# Substitutions in an antibody Fv against ribosomal protein L7ae

The target was the 50S ribosomal protein L7ae from Negativicutes. Its modelled binding site spanned helices, strands and loops, with hydrophobic side chains set among polar residues and lysines.

Target sequence: MNDQKLASLLGLAQKAGKIASGELSVEKAVKSGKARLIIIASDSSDGTKKKYRDMSQYYQVPLHEVLTKQQLGNCIGKEYRAALTIVDKGFSNAVLKALMQ

Starting Fv: VH: EVKLVESGGGLVKPGGSLKLSCAASGFTDLVYRMSWVRQTADKRLEWVASIWGTGNAYYSGSVKGRFTISRDIARNILYLQMSSLRSEDTAMYYCARGEIYRSPLDHWGQGTLVTVSS VL: DVVVTQTPLSLPVSLGDQASISCRSSEVVQNPDGNTFLEWYLQKPGQSPKLLIYKASNRAPGVPDRFSGSGSGTDFTLKISRVEAEDLGVYYCFDAFKAPFKFGGGTKLEIK

In silico complex, binder last:
Amino acid sequence: MNDQKLASLLGLAQKAGKIASGELSVEKAVKSGKARLIIIASDSSDGTKKKYRDMSQYYQVPLHEVLTKQQLGNCIGKEYRAALTIVDKGFSNAVLKALMQ
Amino acid sequence: EVKLVESGGGLVKPGGSLKLSCAASGFTDLVYRMSWVRQTADKRLEWVASIWGTGNAYYSGSVKGRFTISRDIARNILYLQMSSLRSEDTAMYYCARGEIYRSPLDHWGQGTLVTVSS
Amino acid sequence: DVVVTQTPLSLPVSLGDQASISCRSSEVVQNPDGNTFLEWYLQKPGQSPKLLIYKASNRAPGVPDRFSGSGSGTDFTLKISRVEAEDLGVYYCFDAFKAPFKFGGGTKLEIK
Repeated sequence: MNDQKLASLLGLAQKAGKIASGELSVEKAVKSGKARLIIIASDSSDGTKKKYRDMSQYYQVPLHEVLTKQQLGNCIGKEYRAALTIVDKGFSNAVLKALMQ
Repeated sequence: EVKLVESGGGLVKPGGSLKLSCAASGFTDLVYRMSWVRQTADKRLEWVASIWGTGNAYYSGSVKGRFTISRDIARNILYLQMSSLRSEDTAMYYCARGEIYRSPLDHWGQGTLVTVSS
Repeated sequence: DVVVTQTPLSLPVSLGDQASISCRSSEVVQNPDGNTFLEWYLQKPGQSPKLLIYKASNRAPGVPDRFSGSGSGTDFTLKISRVEAEDLGVYYCFDAFKAPFKFGGGTKLEIK
């Protein structure tokens, strides 16, 4: 139901410069304390999911698995993305509300 | 104004069960981490459990396997289902809120008393 | 599990005194980027605990500047430069770095 709303929110967050995407950028944002919400693609490998779940637990950043790698990339005007993170409280809250409907 | 109001405390025998509620108002954001913290008669504080807006839950070793933290997002209610209660679970149970990402517990309720006694 | 040790357990003072409370965690309370997730709470008689200090040294909104937090690694200190009657109660440090989270045993600040 909310995939279109979710994609729109992620696109707006990217335009606002509030998305870090790709493995290195997500890791940096999480480790520096800027990350507010991690999104990983549902079709990511088990190894990739474990990596981000461990990171979420250790750094205490919420994580949600949703969409495909293609969909995540498309939402932010990029190719495939296994993971991204939102570095803004307001956008993170809006995305969480869309995810939990 | 953020308000947290706990309820559901009472007297229960060892081995029994009890479900605590925390009615939250003044915020609807899911980025907040919600927690239960308890205080025993000697005034010691113990973190019991926390839950994120994503549904991820964490427990202290003393309650893991016996207690379940949960949320009713639509009603903005936090729960603590307690089972296999022991006398050492006797405490005032506080509901507390923290923002996303390792935020301190910036709002606390007034607590609800749980007494586990033969 | 992390052990958080708080000293003293009781701290009798006269109004106007300086007070100092120590907190030690058995593990380093710091992530790789240098942030320290050590907090201080005050519980006044008949009230719920309230946040006083976060990230070791930052005062919560409304907390007077006579309260100061310091320390890093495993050793932390809360100081009150001039104790007032409203400061009486039990002080708790809290290691909020990683679960399971642990409170110190408390320090009761009371009048001699």

Every structure and binding outcome described here was computed, and none was measured. The prefixes H: and L: mark the antibody's heavy and light chains, each numbered sequentially, and unprefixed residue numbers belong to the target. Each mutant was made from the best design so far, the incumbent, and compared with it.

## H:tyrosine 58 to lysine

Changing H:tyrosine 58 to lysine in CDR-H2 gave a poorer predicted binder, so the starting design stayed. Neither antibody could be placed reliably on the target, which left no contacts to explain the difference.

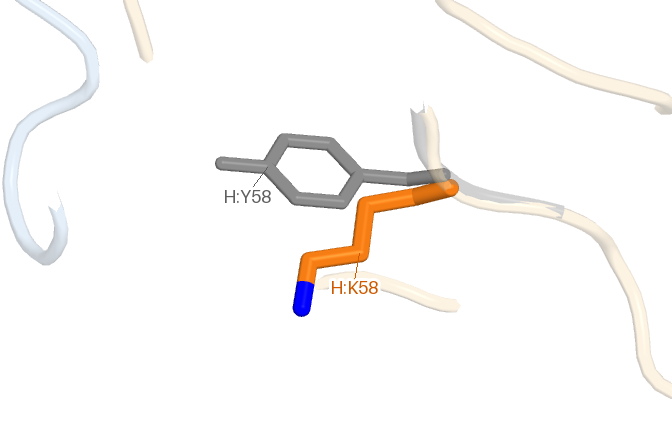
H:tyrosine 58 to lysine, with the old binder overlaid on the new pose, the old side chain gray and the new orange; target residues, otherwise blue, are too distant to appear. Here and below, any dashes link polar atoms that lie close in one sampled model; the text goes by what most predictions agree on, which may be fewer bonds.

## H:asparagine 56 to glutamine

With H:asparagine 56 changed to glutamine, also in CDR-H2, the mutant ranked far higher and became the incumbent. The antibody now had a well-defined pose, in which H:Gln56 hydrogen-bonded to the target's Ser56 and to the backbone of Leu63, while also resting against Leu63. Glutamine carries the same amide one methylene farther out, and that reach probably suited these partners.

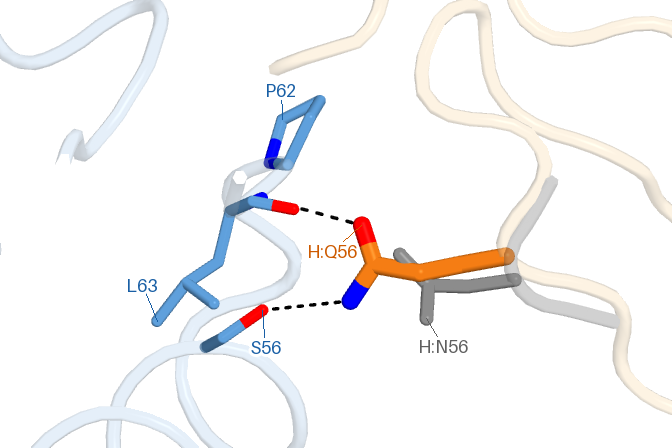
H:asparagine 56 to glutamine, with target Ser56, Pro62 and Leu63.

## L:lysine 98 to arginine

The CDR-L3 mutant L:lysine 98 to arginine was predicted to bind worse and was dropped. The lysine had made no persistent target contact, whereas the arginine hydrogen-bonded to the target's Tyr58, and H:Arg33 gained a hydrogen bond to Gln60. These added bonds did not explain the decline.

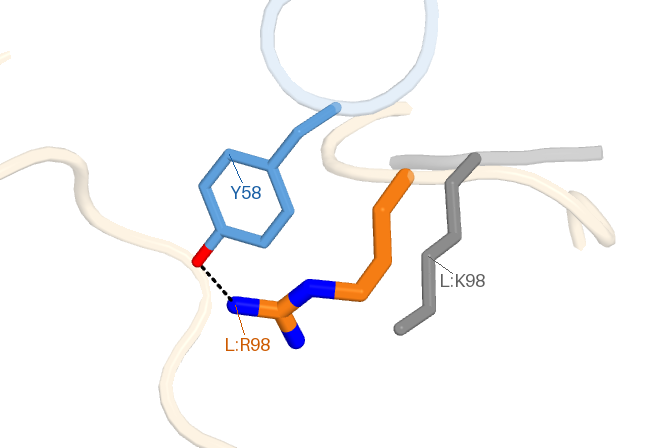
L:lysine 98 to arginine, with target Tyr58.

## H:tyrosine 32 to arginine

Changing H:tyrosine 32 to arginine in CDR-H1 produced a far poorer predicted binder. The tyrosine had hydrogen-bonded to Lys89, but arginine found no steady partner, perhaps because its positive charge was unwelcome beside a lysine. H:Asp29 also lost its hold on Asn93, and H:Leu30 came away from Met100. A new bond from H:Thr54 to the Leu63 backbone did not compensate, and the tyrosine stayed.

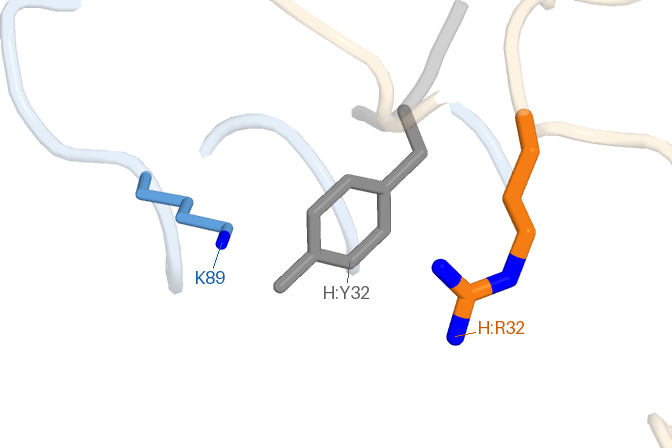
H:tyrosine 32 to arginine, with target Lys89.

## H:threonine 28 to aspartate

The substitution of H:threonine 28 to aspartate gave a better predicted binder and was carried forward. Threonine had only grazed Lys97, while aspartate formed a salt bridge with it. The framework residue H:Ile73 also came to lie against Gln101. Pairing a CDR-H1 carboxylate with this helical lysine was the likely source of the gain.

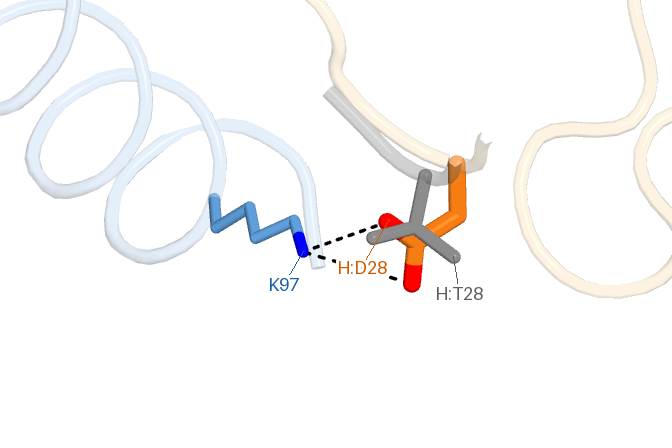
H:threonine 28 to aspartate, with target Lys97.

## H:glutamine 56 to histidine and H:isoleucine 100 to glutamate

Together, H:glutamine 56 to histidine and H:isoleucine 100 to glutamate ranked far lower, and neither was kept. Histidine retained none of the glutamine's contacts with Ser56 and Leu63. In CDR-H3, isoleucine had lain against Arg36 and Pro62, whereas glutamate lay against Lys89. The bond from H:Tyr32 to Lys89 disappeared, as did the contacts of H:Val31 with Ser92 and H:Thr54 with Pro62. Either losing the amide or charging a hydrophobic position could have been responsible.

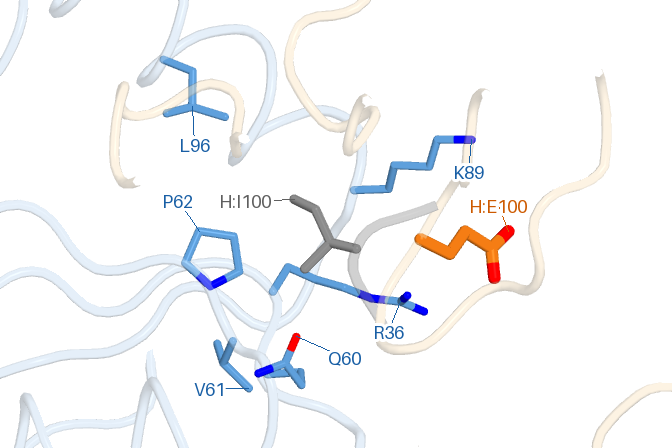
H:isoleucine 100 to glutamate, with target residues including Arg36, Pro62 and Lys89.

## L:alanine 99 to proline

Changing L:alanine 99 to proline in CDR-L3 left the ranking about the same. The proline ring reached Gln60, where alanine had made no lasting contact, but this brought no evident benefit and the incumbent stood.

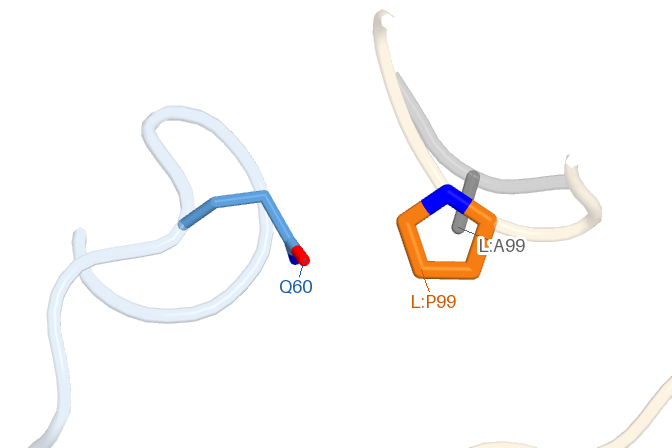
L:alanine 99 to proline, with target Gln60.

## H:tyrosine 32 to asparagine and H:tyrosine 101 to glycine

The mutant combining H:tyrosine 32 to asparagine with H:tyrosine 101 to glycine was predicted to bind far worse and was discarded. The shorter asparagine lost the bond to Lys89. In CDR-H3, glycine gave up the tyrosine's contact with Gly33 and merely brushed Gln60. H:Asp29 also parted from Asn93, and H:Ile73 from Gln101. Both substitutions removed an aromatic ring, and their effects could not be separated.

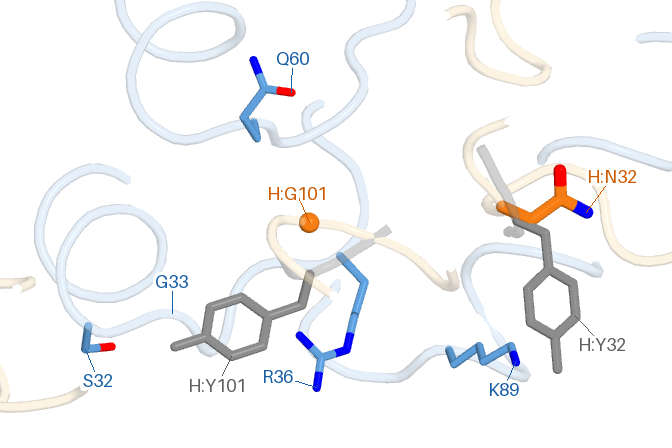
H:tyrosine 32 to asparagine and H:tyrosine 101 to glycine, with target residues including Gly33, Gln60 and Lys89.

## H:tyrosine 101 to phenylalanine

A far poorer predicted binder resulted from changing H:tyrosine 101 to phenylalanine, so tyrosine was retained. The ring still met Gly33 and now touched Val61 too, while H:Ile73 lost Gln101. These small differences hardly accounted for so large a drop. The hydroxyl apparently mattered, although no target hydrogen bond to it was seen.

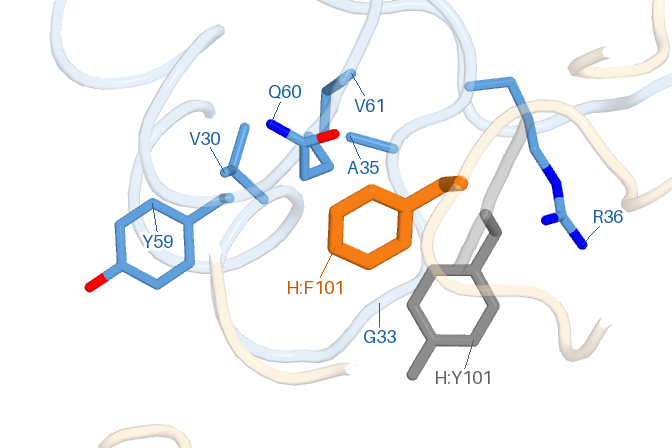
H:tyrosine 101 to phenylalanine, with target residues including Gly33, Tyr59 and Val61.

## L:alanine 96 to isoleucine

The mutant carrying L:alanine 96 to isoleucine ranked lower and was set aside. Neither residue contacted the target consistently, but H:Arg102 lost its hydrogen bond to the Tyr59 backbone and H:Ile73 left Gln101. The branched side chain may have crowded the area between CDR-L3 and CDR-H3.

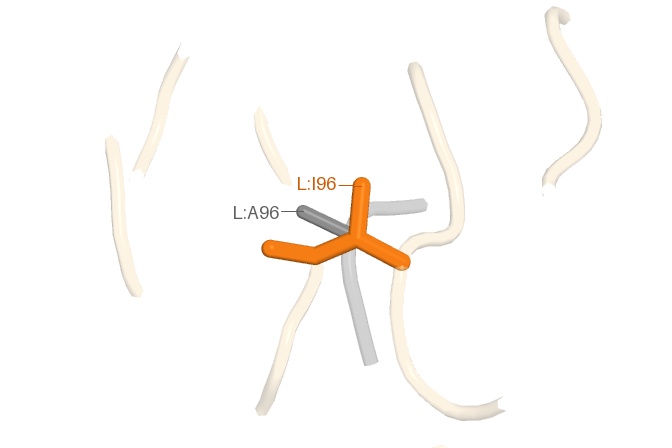
L:alanine 96 to isoleucine, with no target residue near enough to draw.

## H:tyrosine 32 to arginine, alongside H:Asp28

Repeated on the incumbent carrying H:Asp28, H:tyrosine 32 to arginine again ranked far lower and was rejected. The Lys89 bond vanished, and this time the pose shifted. H:Asp29 and the H:Leu30 backbone lost their bonds to Asn93, although H:Ile73 gained contact with Met100. Every mutant lacking H:Tyr32 had separated H:Asp29 from Asn93, suggesting that the tyrosine helped position the loop.

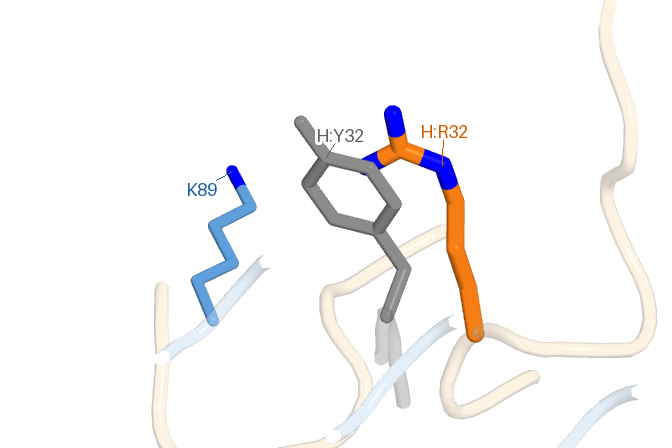
H:tyrosine 32 to arginine, shown beside target Lys89.

## H:tyrosine 58 to glycine

With H:tyrosine 58 changed to glycine, the antibody was predicted to bind far worse, and the incumbent remained. The ring had rested on Gln57, and glycine offered nothing in its place. H:Thr54 also lost Leu63, and H:Ile73 lost Gln101. Besides removing contact surface, glycine may have loosened CDR-H2.

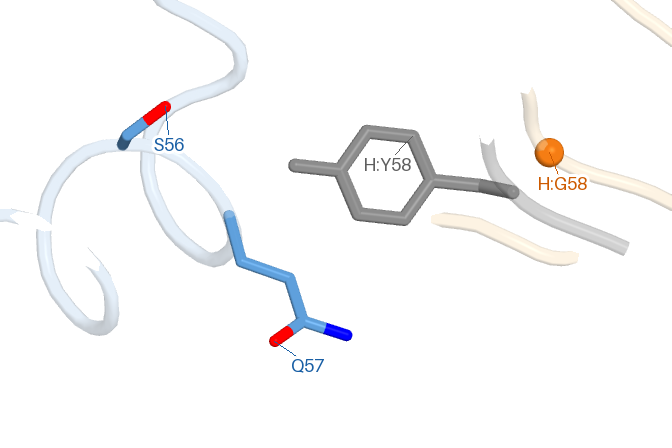
H:tyrosine 58 to glycine, with target Ser56 and Gln57.

## H:leucine 30 to asparagine

Changing H:leucine 30 to asparagine made a far poorer predicted binder, which was not kept. Leucine had nestled against Leu96, Lys97 and Met100, with its backbone hydrogen-bonded to Asn93. Asparagine kept only the Met100 contact. H:Asp29 lost Asn93 and H:Val31 lost Lys89, though H:Thr54 gained a bond to the Leu63 backbone. A polar amide was probably a poor match for this largely hydrophobic helix face.

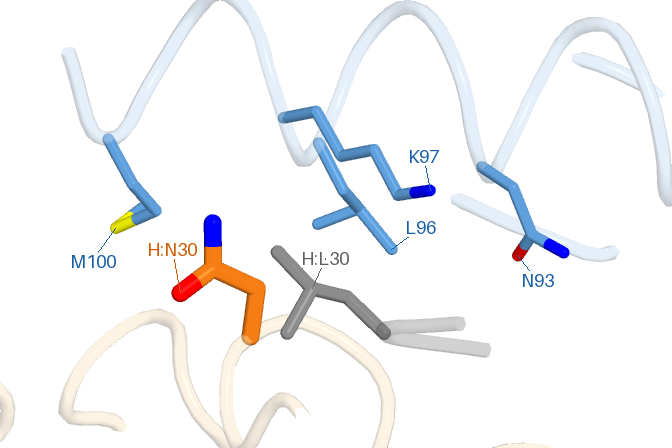
H:leucine 30 to asparagine, with target Asn93, Leu96, Lys97 and Met100.

## H:arginine 33 to lysine and H:glycine 98 to alanine

The pairing of H:arginine 33 to lysine with H:glycine 98 to alanine ranked higher and became the incumbent. Arginine had scarcely reached Gln60, whereas lysine hydrogen-bonded to it. Neither glycine nor alanine made steady target contact. Elsewhere, H:Trp52 met Ser56 and H:Tyr101 formed a backbone-to-backbone bond with Gln60, while H:Arg102 lost its bond to the Tyr59 backbone. Lysine may have fitted better, or alanine may have stiffened CDR-H3, but neither was tested alone.

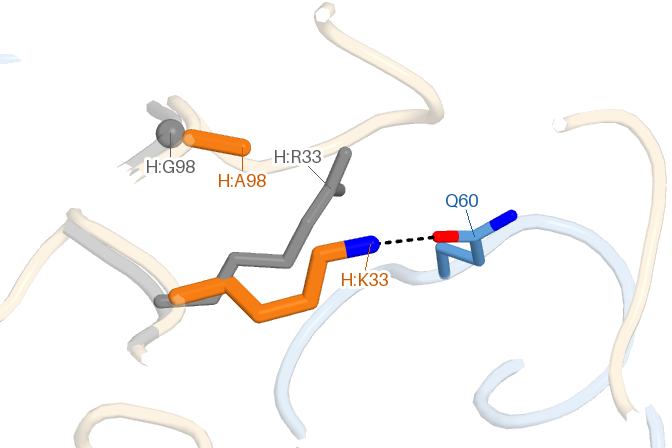
H:arginine 33 to lysine and H:glycine 98 to alanine, with target Gln60.

## H:glutamine 56 to asparagine

Reverting H:glutamine 56 to asparagine gave a mutant predicted to bind far worse, so glutamine stayed. Asparagine still touched Leu63 but bonded to neither its backbone nor Ser56. H:Thr54 picked up that backbone and H:Tyr58 engaged Gln60, while L:Phe97 lost the target's Tyr58 and Gln60. This supported the inference that the amide needed glutamine's length.

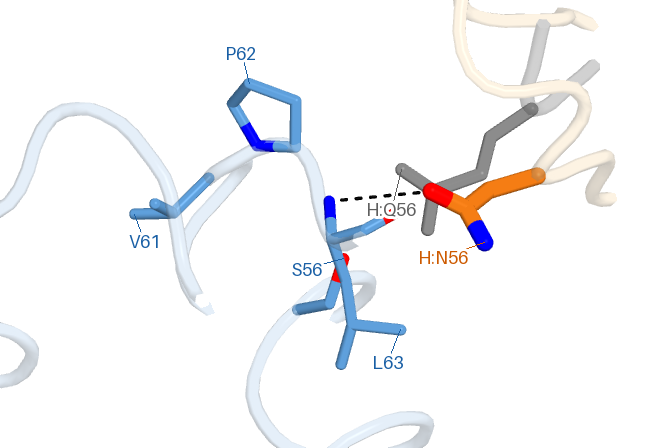
H:glutamine 56 to asparagine, with target Ser56, Val61, Pro62 and Leu63.

## L:phenylalanine 97 to leucine

The CDR-L3 mutant L:phenylalanine 97 to leucine ranked lower and was not adopted. The backbone hydrogen bond to Gln60 survived, but contact with the target's Tyr58 did not. The smaller leucine presumably could not replace the broad aromatic surface.

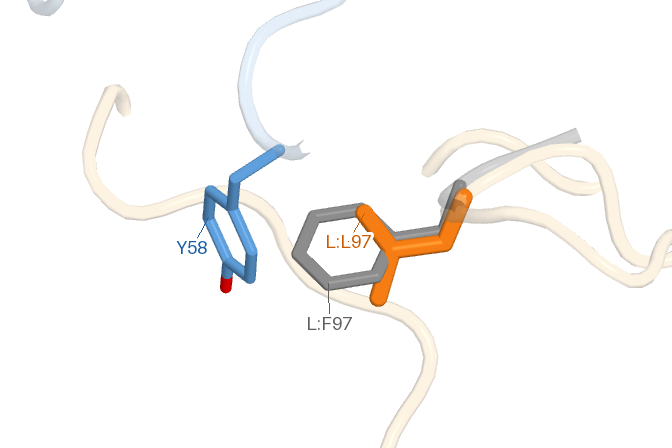
L:phenylalanine 97 to leucine, with target Tyr58.

## The final design and what the predictions favored

The best design carried H:threonine 28 to aspartate, H:arginine 33 to lysine, H:asparagine 56 to glutamine and H:glycine 98 to alanine. It ranked far higher than the start and had a confidently predicted interface.

Final Fv: VH: EVKLVESGGGLVKPGGSLKLSCAASGFDDLVYKMSWVRQTADKRLEWVASIWGTGQAYYSGSVKGRFTISRDIARNILYLQMSSLRSEDTAMYYCARAEIYRSPLDHWGQGTLVTVSS VL: DVVVTQTPLSLPVSLGDQASISCRSSEVVQNPDGNTFLEWYLQKPGQSPKLLIYKASNRAPGVPDRFSGSGSGTDFTLKISRVEAEDLGVYYCFDAFKAPFKFGGGTKLEIK

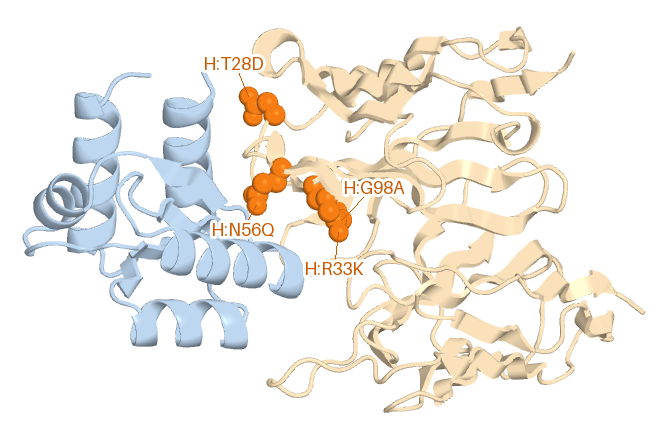
The final complex, with the target pale blue, the binder pale orange and the substituted side chains as orange spheres.

Along the target helix from Lys89 to Met100, the predictions favored an acid at H:28 facing Lys97, a hydrophobic leucine at H:30 and a tyrosine at H:32 bonded to Lys89. H:Asp29 added a hydrogen bond to Asn93, and H:Glu99 a salt bridge to Lys89.

From Ser56 to Leu63, they favored a long amide at H:56 and aromatic rings at H:58 and L:97, with H:Trp52 and H:Ile100 covering Val61 and Pro62. H:101, beside Gly33, did best as tyrosine, hydroxyl included. Gln60 was a hub for hydrogen bonds from H:Lys33 and the backbones of CDR-H3 and CDR-L3, though H:Lys33 was supported only in combination with H:Ala98.

The predictions disfavored shortening H:Gln56, making H:Leu30 polar, replacing the tested aromatic residues, and enlarging L:Ala96 or L:Lys98. An added contact alone was a poor guide, since several mutants gained one and still ranked no higher.